The minibinder covers a face of D,D-heptose 1,7-bisphosphate phosphatase from a Gammaproteobacteria bacterium, where helices flank an exposed strand and loops fill the space between them. The surface is mixed: greasy and aromatic side chains lie beside several arginines and a histidine.

Target sequence: MSLPLWQTLPVRWVLLDRDGVINHDSSEYVRSADQWRPIDGSIEAMARLYAAGCKLAVVTNQSGIGRNYYGRSELFAMHRKMATLLARQGAQVEAVLFCPHLADADCDCRKPAAGMLHRVMNCFGFSADQAVLVGDAERDLAAAAEVDINGVRVGDAGDYPTLAEWVDRLLGITQ
Starting binder sequence: MSEEIKKLEEKVLKVIKELGIDPDEKGEMYEFENDKYRYAFYTSDGILFLYSKDKKGYEEQYILRLK

The predicted pose of the binder on its target:
């Protein structure tokens, strides 16, 4: 019987899109902590990754800020809710990087540009072969490919319906 | 973690101690900046949230459990 994939590799970083991966997305934007609702199993899956020795970071486009639908205080309240849920399971993310810009802002950070990925790699000192990126859209895969990070797509158009199902496959162990 | 962020964490932890901030309660946000960065921090539920924005416009929030 083969070992689970991650057990044959060095300590891994898992970079996560937020909306559609950790929490339910909305065509009208997630504008408050009350509207920020975890997808069933995502918090638990993040905690399993953390318990397995992975480090976690969130890398997210948040153009709702650029549209003035919500501000940084609302975004930070969402991050506080997420961090509290993770802490109850003994887990954490190391950082959230976010891009507040609209698509026409010509910035380096908005995915599919890779600026936030370069930034998190430099800040924490890891290379592309030590990381995977999990997203729900083509722009996530494109950003990952730009820095040679392996991309995993979840959701209706992805290889796995949810983050939790990908983590089940990755770790290979059920109780 | 970069040396610059580690030094910032050390400074913030010292300020938390000197001001007697209870990290288990939702705290006030403290803001400061230097010639390269704008920073803010607050604590809630034993967690330190450290926000930074550099001059290039990159925005990030570091999250550190204090317990």
């Amino acid at each position: 019987m083969s070992l689970p994939l991650w057990q044959t590799l060095p300590v891994r970083w898992v970079l996560l899109d937020r909306d559609g991966v950790i929490n339910h997305d909305s065509s009208e934007y997630v504008r408050s902590a009350d509207q920020w609702r975890p997808i069933d199993g995502s918090i638990e899956a993040m905690a399993r990754l953390y318990a397995a020795g992975c480090k976690l970071a969130v890398v997210t486009n948040q153009s709702g800020i650029g549209r003035n639908y919500y501000g940084r205080s609302e975004l930070f309240a969402m991050h506080r809710k997420m961090a509290t849920l993770l802490a109850r399971q003994g887990a954490q993310v190391e950082a959230v990087l976010f891009c507040p810009h609209l698509a026409d802002a010509d910035c380096d950070c908005r995915k599919p540009a890779a600026g936030m990925l370069h930034r998190v790699m430099n800040c924490f000192g890891f290379s592309a072969d030590q990381a995977v990126l999990v997203g729900d859209a083509e722009r996530d895969l494109a950003a990952a490919a730009e820095v040679d990070i392996n991309g995993v797509r979840v959701g209706d158009a992805g290889d796995y319906p949810t983050l939790a199902e990908w983590v089940d496959r990755l770790l290979g162990i059920t109780q | 973690m970069s040396e610059e962020i580690k030094k910032l964490e050390e400074k913030v932890l010292k300020v938390i101690k000197e001001l007697g901030i209870d990290p288990d309660e939702k705290g006030e946000m403290y803001e400061f900046e230097n010639d390269k960065y704008r920073y803010a921090f607050y604590t809630s539920d034993g967690i330190l949230f450290l926000y930074s924005k550099d001059k290039k416009g990159y925005e990030e929030q570091y999250i550190l459990r204090l317990k």

All structures here, and all reported gains, losses and neutral effects, are computational estimates, not measurements. Mutations were tried one after another on the best design so far, called the working design.

In the starting model, the binder's fourth strand ran alongside the target strand holding Ala95 to Phe98. Binder residues Glu59, Gln61 and Ile63 made backbone hydrogen bonds to the target's Phe98, Val96 and Glu94. Binder residues Tyr42, Phe49 and Tyr51 covered the target's helical side around Phe76, Arg80 and Ala83, while Met1 and Tyr62 reached its Phe124.

The first mutation was arginine 65 to glutamine, at the end of the binder's fourth strand. Benchmarked against the working design, this variant was predicted to rank far lower for binding, and it was not kept. Arg65 had packed on the target's Gly90 and hydrogen-bonded through its side chain to the backbone of Gly90 and Ala91. The model could not place Gln65 with confidence. Glutamine is shorter and uncharged, so it probably could not replace the reach of arginine.

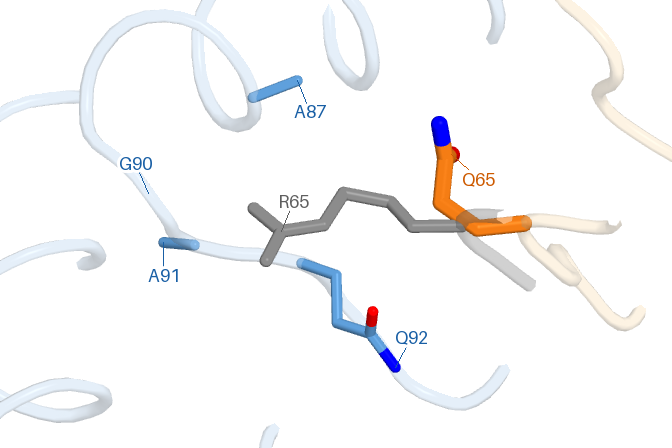
Close-up of arginine 65 to glutamine, with the old side chain in gray, the new one in orange and target residues Ala87, Gly90, Ala91 and Gln92 in blue. These views use one predicted model apiece and draw its polar contacts as dashes; the text follows the consensus of the predictions, so the two can differ.

Next came glutamate 60 to serine, in the same strand. Its effect on target engagement was predicted to be an improvement over the working design, and it was carried forward. Glu60 had formed a salt bridge with the target's Arg119 and packed on its Leu97; Ser60 only grazed Val96 and Leu97. On contacts alone this looks like a loss, so they do not explain the gain. One possibility is that Glu60's charge was partly redundant, since the binder's Asp54 also paired with Arg119 in the starting model.

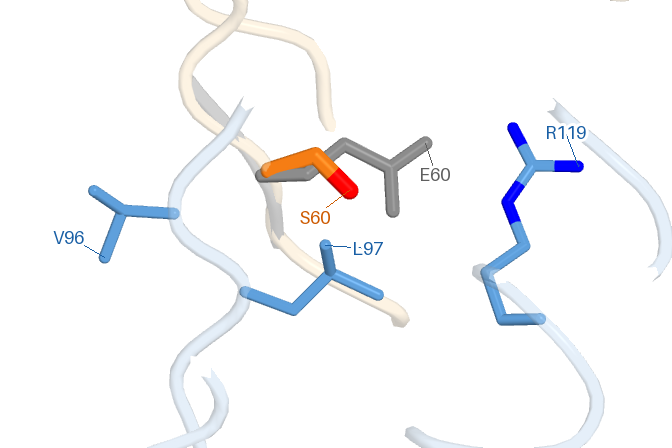
Close-up of glutamate 60 to serine beside target residues Val96, Leu97 and Arg119.

Tyrosine 62 to glutamine followed, on the new working design. For the binder carrying it, association with the target was predicted to be strongly disfavored, and the mutation was dropped. Tyr62 had packed on the target's Ala95, Cys123 and Phe124, whereas Gln62 made only slight contact with Glu94 and Ala95. Ser60 gained packing on Leu97, but the binder's Tyr42 lost its contacts with Phe76, and its Ser44 lost packing on Arg80. The likeliest reason is that a polar, non-aromatic side chain is a poor substitute for tyrosine against this greasy patch.

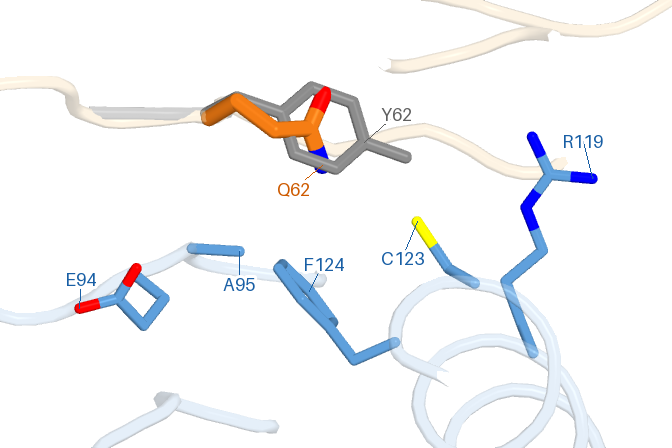
Close-up of tyrosine 62 to glutamine, with target residues Glu94, Ala95, Arg119, Cys123 and Phe124.

Glutamine 61 was then changed to methionine. As a variant of the working design, this mutant was predicted to be a far weaker binder of the target, so the working design stood. Gln61 had packed on the target's Phe76, hydrogen-bonded to its His79 and paired backbone to backbone with its Val96. No reliable placement emerged for Met61. Methionine has similar length but lacks the amide, which suggests that the polar link to His79 mattered.

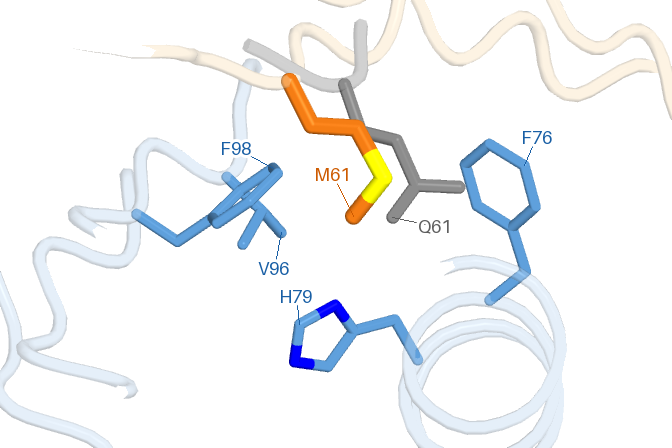
Close-up of glutamine 61 to methionine, with target residues Phe76, His79, Val96 and Phe98.

The tyrosine 58 to leucine mutant was expected to bind the target far less avidly than the working design, and was set aside. In the working design, Tyr58 hydrogen-bonded to the target's Asp108 and packed on Cys109, Gly115 and Arg119. Leu58 kept packing on Cys109 and Arg119 and added Met116, but lost the hydrogen bond; Met1 of the binder also left Phe124. Leucine offers no polar group, which may be a handicap beside Asp108 and Arg119.

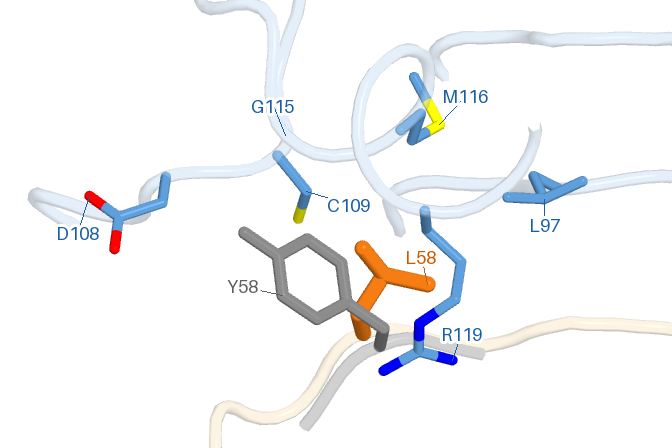
Close-up of tyrosine 58 to leucine, with target residues Leu97, Asp108, Cys109, Gly115, Met116 and Arg119.

At the same position, tyrosine 58 to tryptophan was tried. Its predicted affinity class was severely compromised, and the working design did not change. The model gave no trustworthy position for Trp58, so none of tyrosine's contacts could be assumed to survive. The larger ring system may simply have fitted poorly.

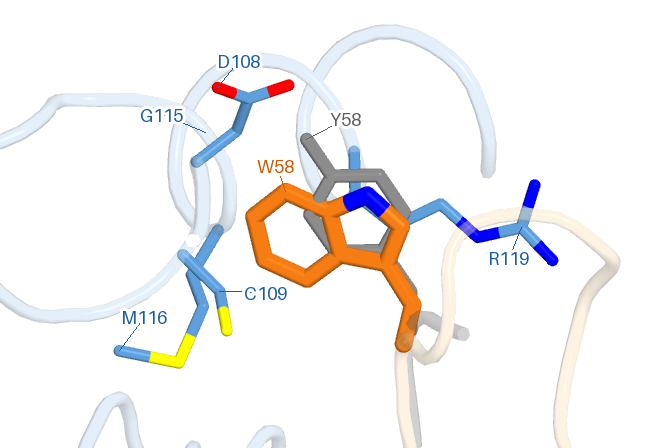
Close-up of tyrosine 58 to tryptophan, with target residues Asp108, Cys109, Gly115, Met116 and Arg119.

Serine 2 to methionine changed the loop at the binder's start. Benchmarked against the working design, this variant was predicted to rank about equally for binding, and it was not adopted. Residue 2 kept its backbone-to-backbone hydrogen bond with the target's Cys123, and Met2 added packing on the same residue. The extra greasy contact apparently brought little, perhaps because the main link here is through the backbone.

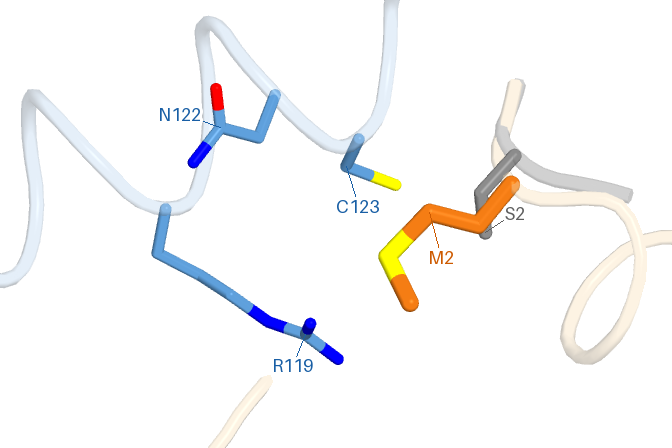
Close-up of serine 2 to methionine, with target residues Arg119, Asn122 and Cys123.

Three mutations were then combined: tyrosine 42 to lysine, glutamate 59 to arginine and glutamine 61 to serine. Their joint effect on target engagement was predicted to be a large reduction, and none was carried forward. Tyr42 had packed on the target's Phe76 and Arg80, Glu59 had formed a salt bridge with its Arg72, and Gln61 had bonded to His79. None of the three new residues was placed confidently. Two added positive charges facing a surface with Arg72 and Arg80 are a plausible cause, but the individual contributions cannot be separated.

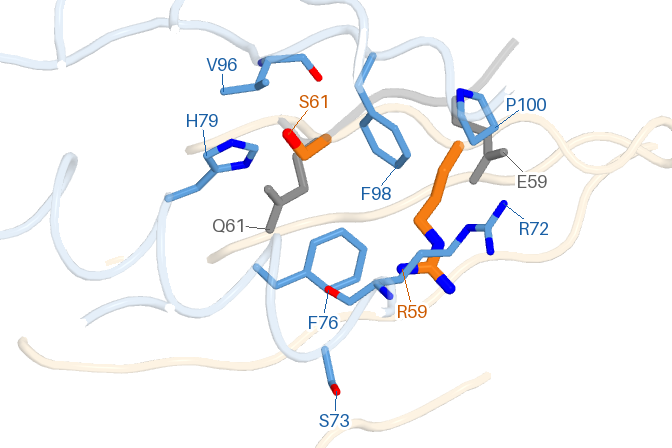
Close-up of glutamate 59 to arginine and glutamine 61 to serine, laid onto the earlier design's pose, with target residues Arg72, Ser73, Phe76, His79, Val96, Phe98 and Pro100.

Glutamine 61 to phenylalanine came next. For the binder carrying it, association with the target was predicted to be far less favorable than for the working design, which was retained. Phe61 had no dependable modelled position, so the fate of the contacts with Phe76, His79 and Val96 was unclear. Like methionine, phenylalanine cannot supply the amide's hydrogen bond.

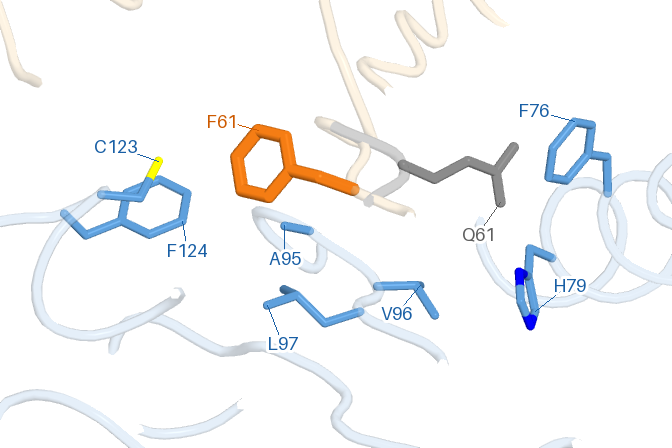
Close-up of glutamine 61 to phenylalanine, laid onto the earlier design's pose, with target residues Phe76, His79, Ala95, Val96, Leu97, Cys123 and Phe124.

Tyrosine 58 to proline returned to the fourth strand. As a variant of the working design, it was predicted to be a much weaker binder of the target, and it was rejected. Pro58 packed on the target's Cys109, Met116 and Arg119 and made a backbone hydrogen bond to Arg119, but the side-chain bond to Asp108 was gone. Elsewhere in the binder, Tyr51 gained a hydrogen bond to Arg72, while Met1, Met29 and Tyr42 lost contacts with Phe124 or Phe76. Proline's rigid ring is generally unwelcome within a strand, which may account for the wider disturbance.

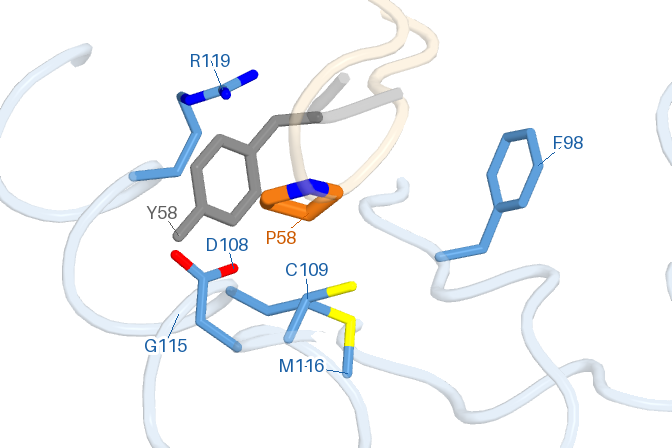
Close-up of tyrosine 58 to proline, with target residues Phe98, Asp108, Cys109, Gly115, Met116 and Arg119.

The tyrosine 42 to phenylalanine mutant was expected to bind the target more avidly than the working design, and it became the new one. This mutation, in the second strand, removes only a hydroxyl. Phe42 kept the packing on the target's Phe76 and Arg80 but gave up a hydrogen bond to the backbone of Phe76. Lys26 and Gln61 of the binder gained packing on Arg80 and His79, while Ile47 lost Ala83. The aromatic ring probably does most of the work here, with the hydroxyl dispensable.

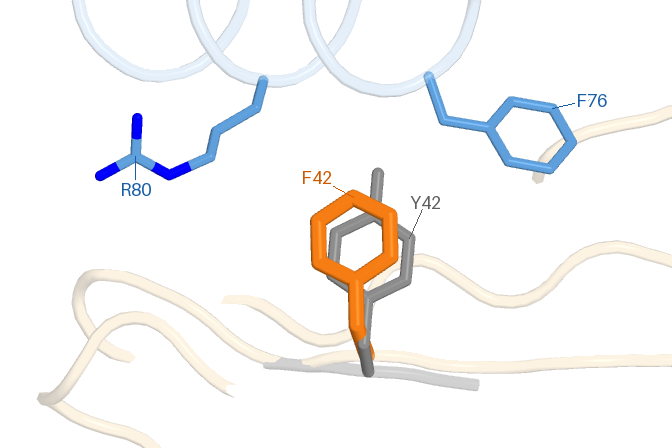
Close-up of tyrosine 42 to phenylalanine, with target residues Phe76 and Arg80.

Another trio followed: serine 52 to valine, tyrosine 58 to asparagine and lysine 67 to asparagine. The predicted affinity class of the combination was improved, and all three were carried forward. Residues 52 and 67 had no steady target contact before or after. Asn58 packed only on the target's Arg119, losing Tyr58's contacts with Asp108, Cys109 and Gly115, and the binder's Asp54 lost its salt bridge with Arg119. Ile47 regained Ala83, and Arg65 showed contacts with Gly90. These changes do not clearly explain the gain, nor can it be assigned to any one mutation.

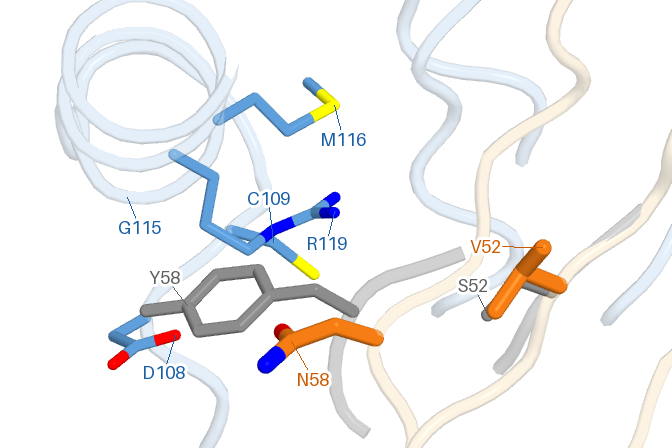
Close-up of tyrosine 58 to asparagine and serine 52 to valine, with target residues Asp108, Cys109, Gly115, Met116 and Arg119.

Lysine 26 to isoleucine was tested in a binder loop. Benchmarked against the working design, this variant was predicted to rank about level for binding, and it was not adopted. Lys26 had placed a like charge near the target's Arg80; Ile26 merely brushed that residue. Removing the repulsion made little difference, so it was probably weak.

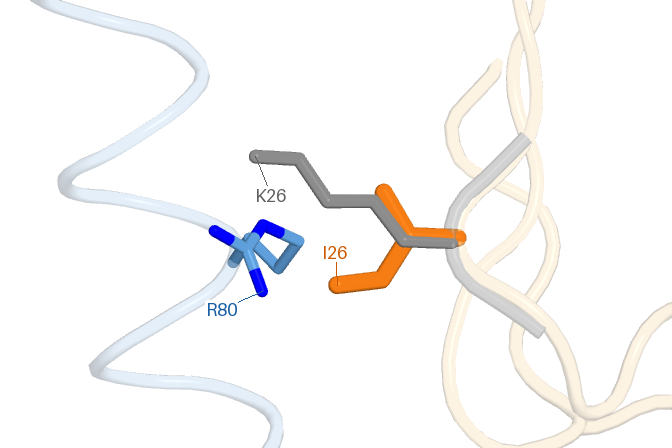
Close-up of lysine 26 to isoleucine, with target residue Arg80.

Glutamine 61 to phenylalanine was then repeated on the updated working design. Its effect on target engagement was again predicted to be a large reduction, and glutamine stayed. This time Phe61 was placed: it packed on the target's Phe76, His79, Val96 and Phe98 and kept the backbone pairing with Val96. Only the hydrogen bond to His79 was missing, which suggests that added greasy contact did not repay the lost polar one.

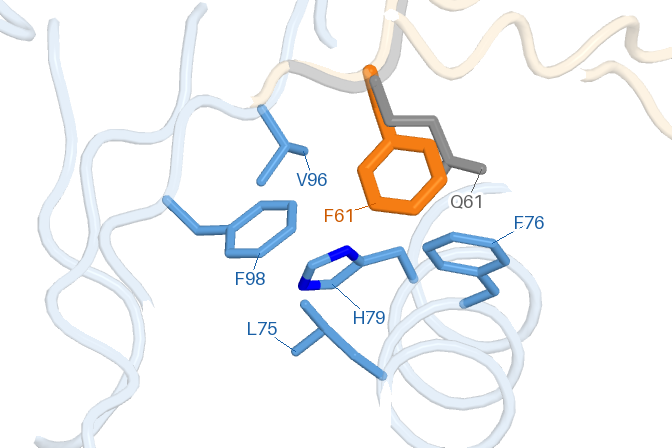
Close-up of glutamine 61 to phenylalanine in the updated design, with target residues Leu75, Phe76, His79, Val96 and Phe98.

Glutamate 59 to tyrosine was tried alone. For the binder carrying it, association with the target was predicted to be strongly disfavored relative to the working design, which was left as it was. Tyr59 kept the backbone pairing and packing with Phe98 and added Pro100, but lost the salt bridge to the target's Arg72. The binder's Glu31 formed a salt bridge with Arg72 instead, apparently without making up the loss. The negative charge at position 59 itself seems to matter.

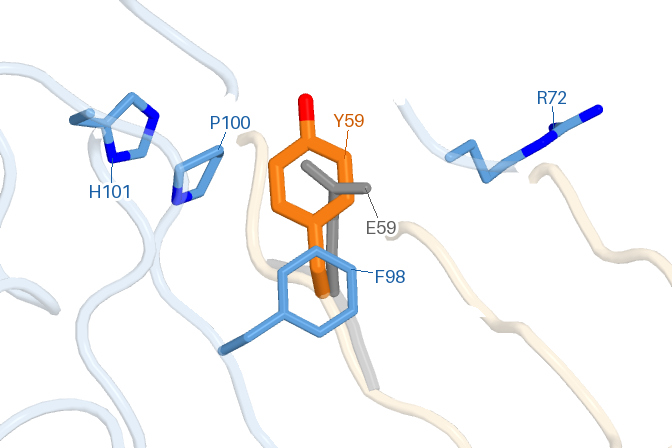
Close-up of glutamate 59 to tyrosine, with target residues Arg72, Phe98, Pro100 and His101.

Isoleucine 5 to valine, in the binder's first helix, was predicted to be about as effective a binder of the target as the working design, and it was not taken up. Both side chains touched the target's Cys123 only lightly, in keeping with a small change in size. Arg65's contacts with Gly90 vanished from this model without a clear predicted penalty, a result the contacts leave unexplained.

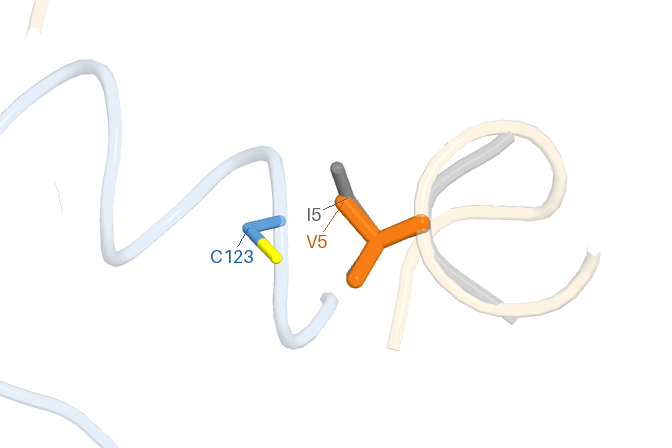
Close-up of isoleucine 5 to valine, with target residue Cys123.

The last mutant combined phenylalanine 42 to tryptophan, isoleucine 47 to tyrosine and glutamate 59 to phenylalanine. It was expected to bind the target far less avidly than the working design, and was discarded. Before the change, Phe42 packed on the target's Phe76 and Arg80, Ile47 on its Ala83, and Glu59 paired with its Arg72. None of the replacements was positioned with confidence. Added bulk and the lost negative charge may both have contributed, but the trio cannot be untangled.

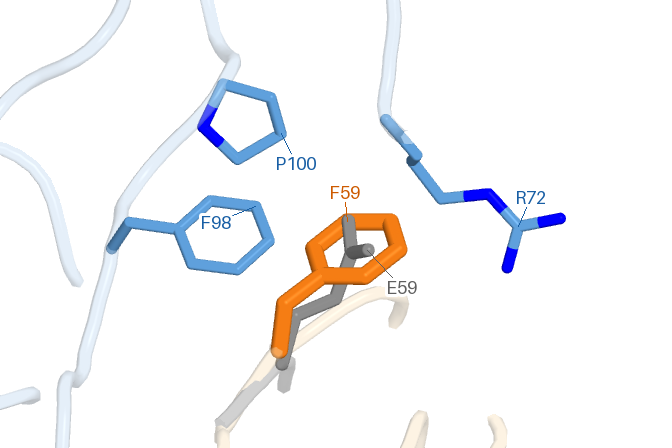
Close-up of glutamate 59 to phenylalanine, with target residues Arg72, Phe98 and Pro100.

The best design overall was therefore the one carrying tyrosine 42 to phenylalanine, serine 52 to valine, tyrosine 58 to asparagine, glutamate 60 to serine and lysine 67 to asparagine. It was predicted to bind far better than the starting design.

Final binder sequence: MSEEIKKLEEKVLKVIKELGIDPDEKGEMYEFENDKYRYAFFTSDGILFLYVKDKKGNESQYILRLN

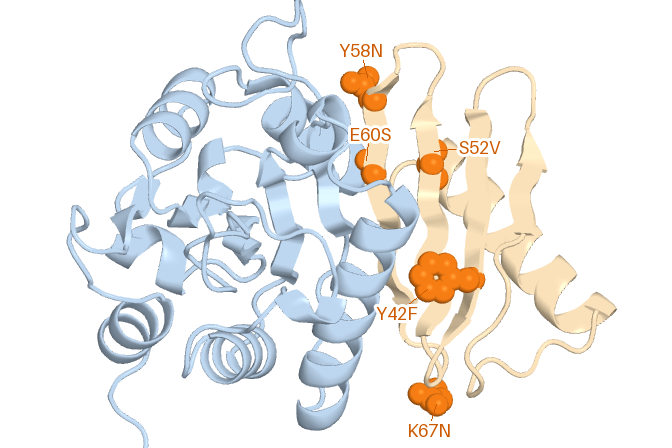
The whole final complex, with the target in pale blue, the binder in pale orange and the side chains that differ from the start as orange spheres.

Taken together, the predictions favor a binder whose fourth strand pairs with the target's Ala95 to Phe98 strand and carries specific side chains. Position 59 should keep a glutamate facing Arg72; tyrosine alone was predicted to be far worse, and arginine and phenylalanine fared no better in combinations. Position 61 should keep a glutamine, which can both pack on Phe76 and hydrogen-bond to His79; greasy replacements failed in prediction even when well packed. Position 62 favors an aromatic tyrosine against Ala95, Cys123 and Phe124 over glutamine, and position 65 a long, charged arginine near Gly90 over glutamine. Position 42 favors a phenylalanine against Phe76 and Arg80, while lysine and tryptophan appeared only in losing combinations. At position 60, a small serine was preferred to glutamate despite Arg119 nearby. Position 58 is less settled: leucine, tryptophan and proline are best avoided, whereas asparagine was accepted only alongside two other mutations. Positions 2, 5 and 26 tolerated the changes tried, with little predicted benefit.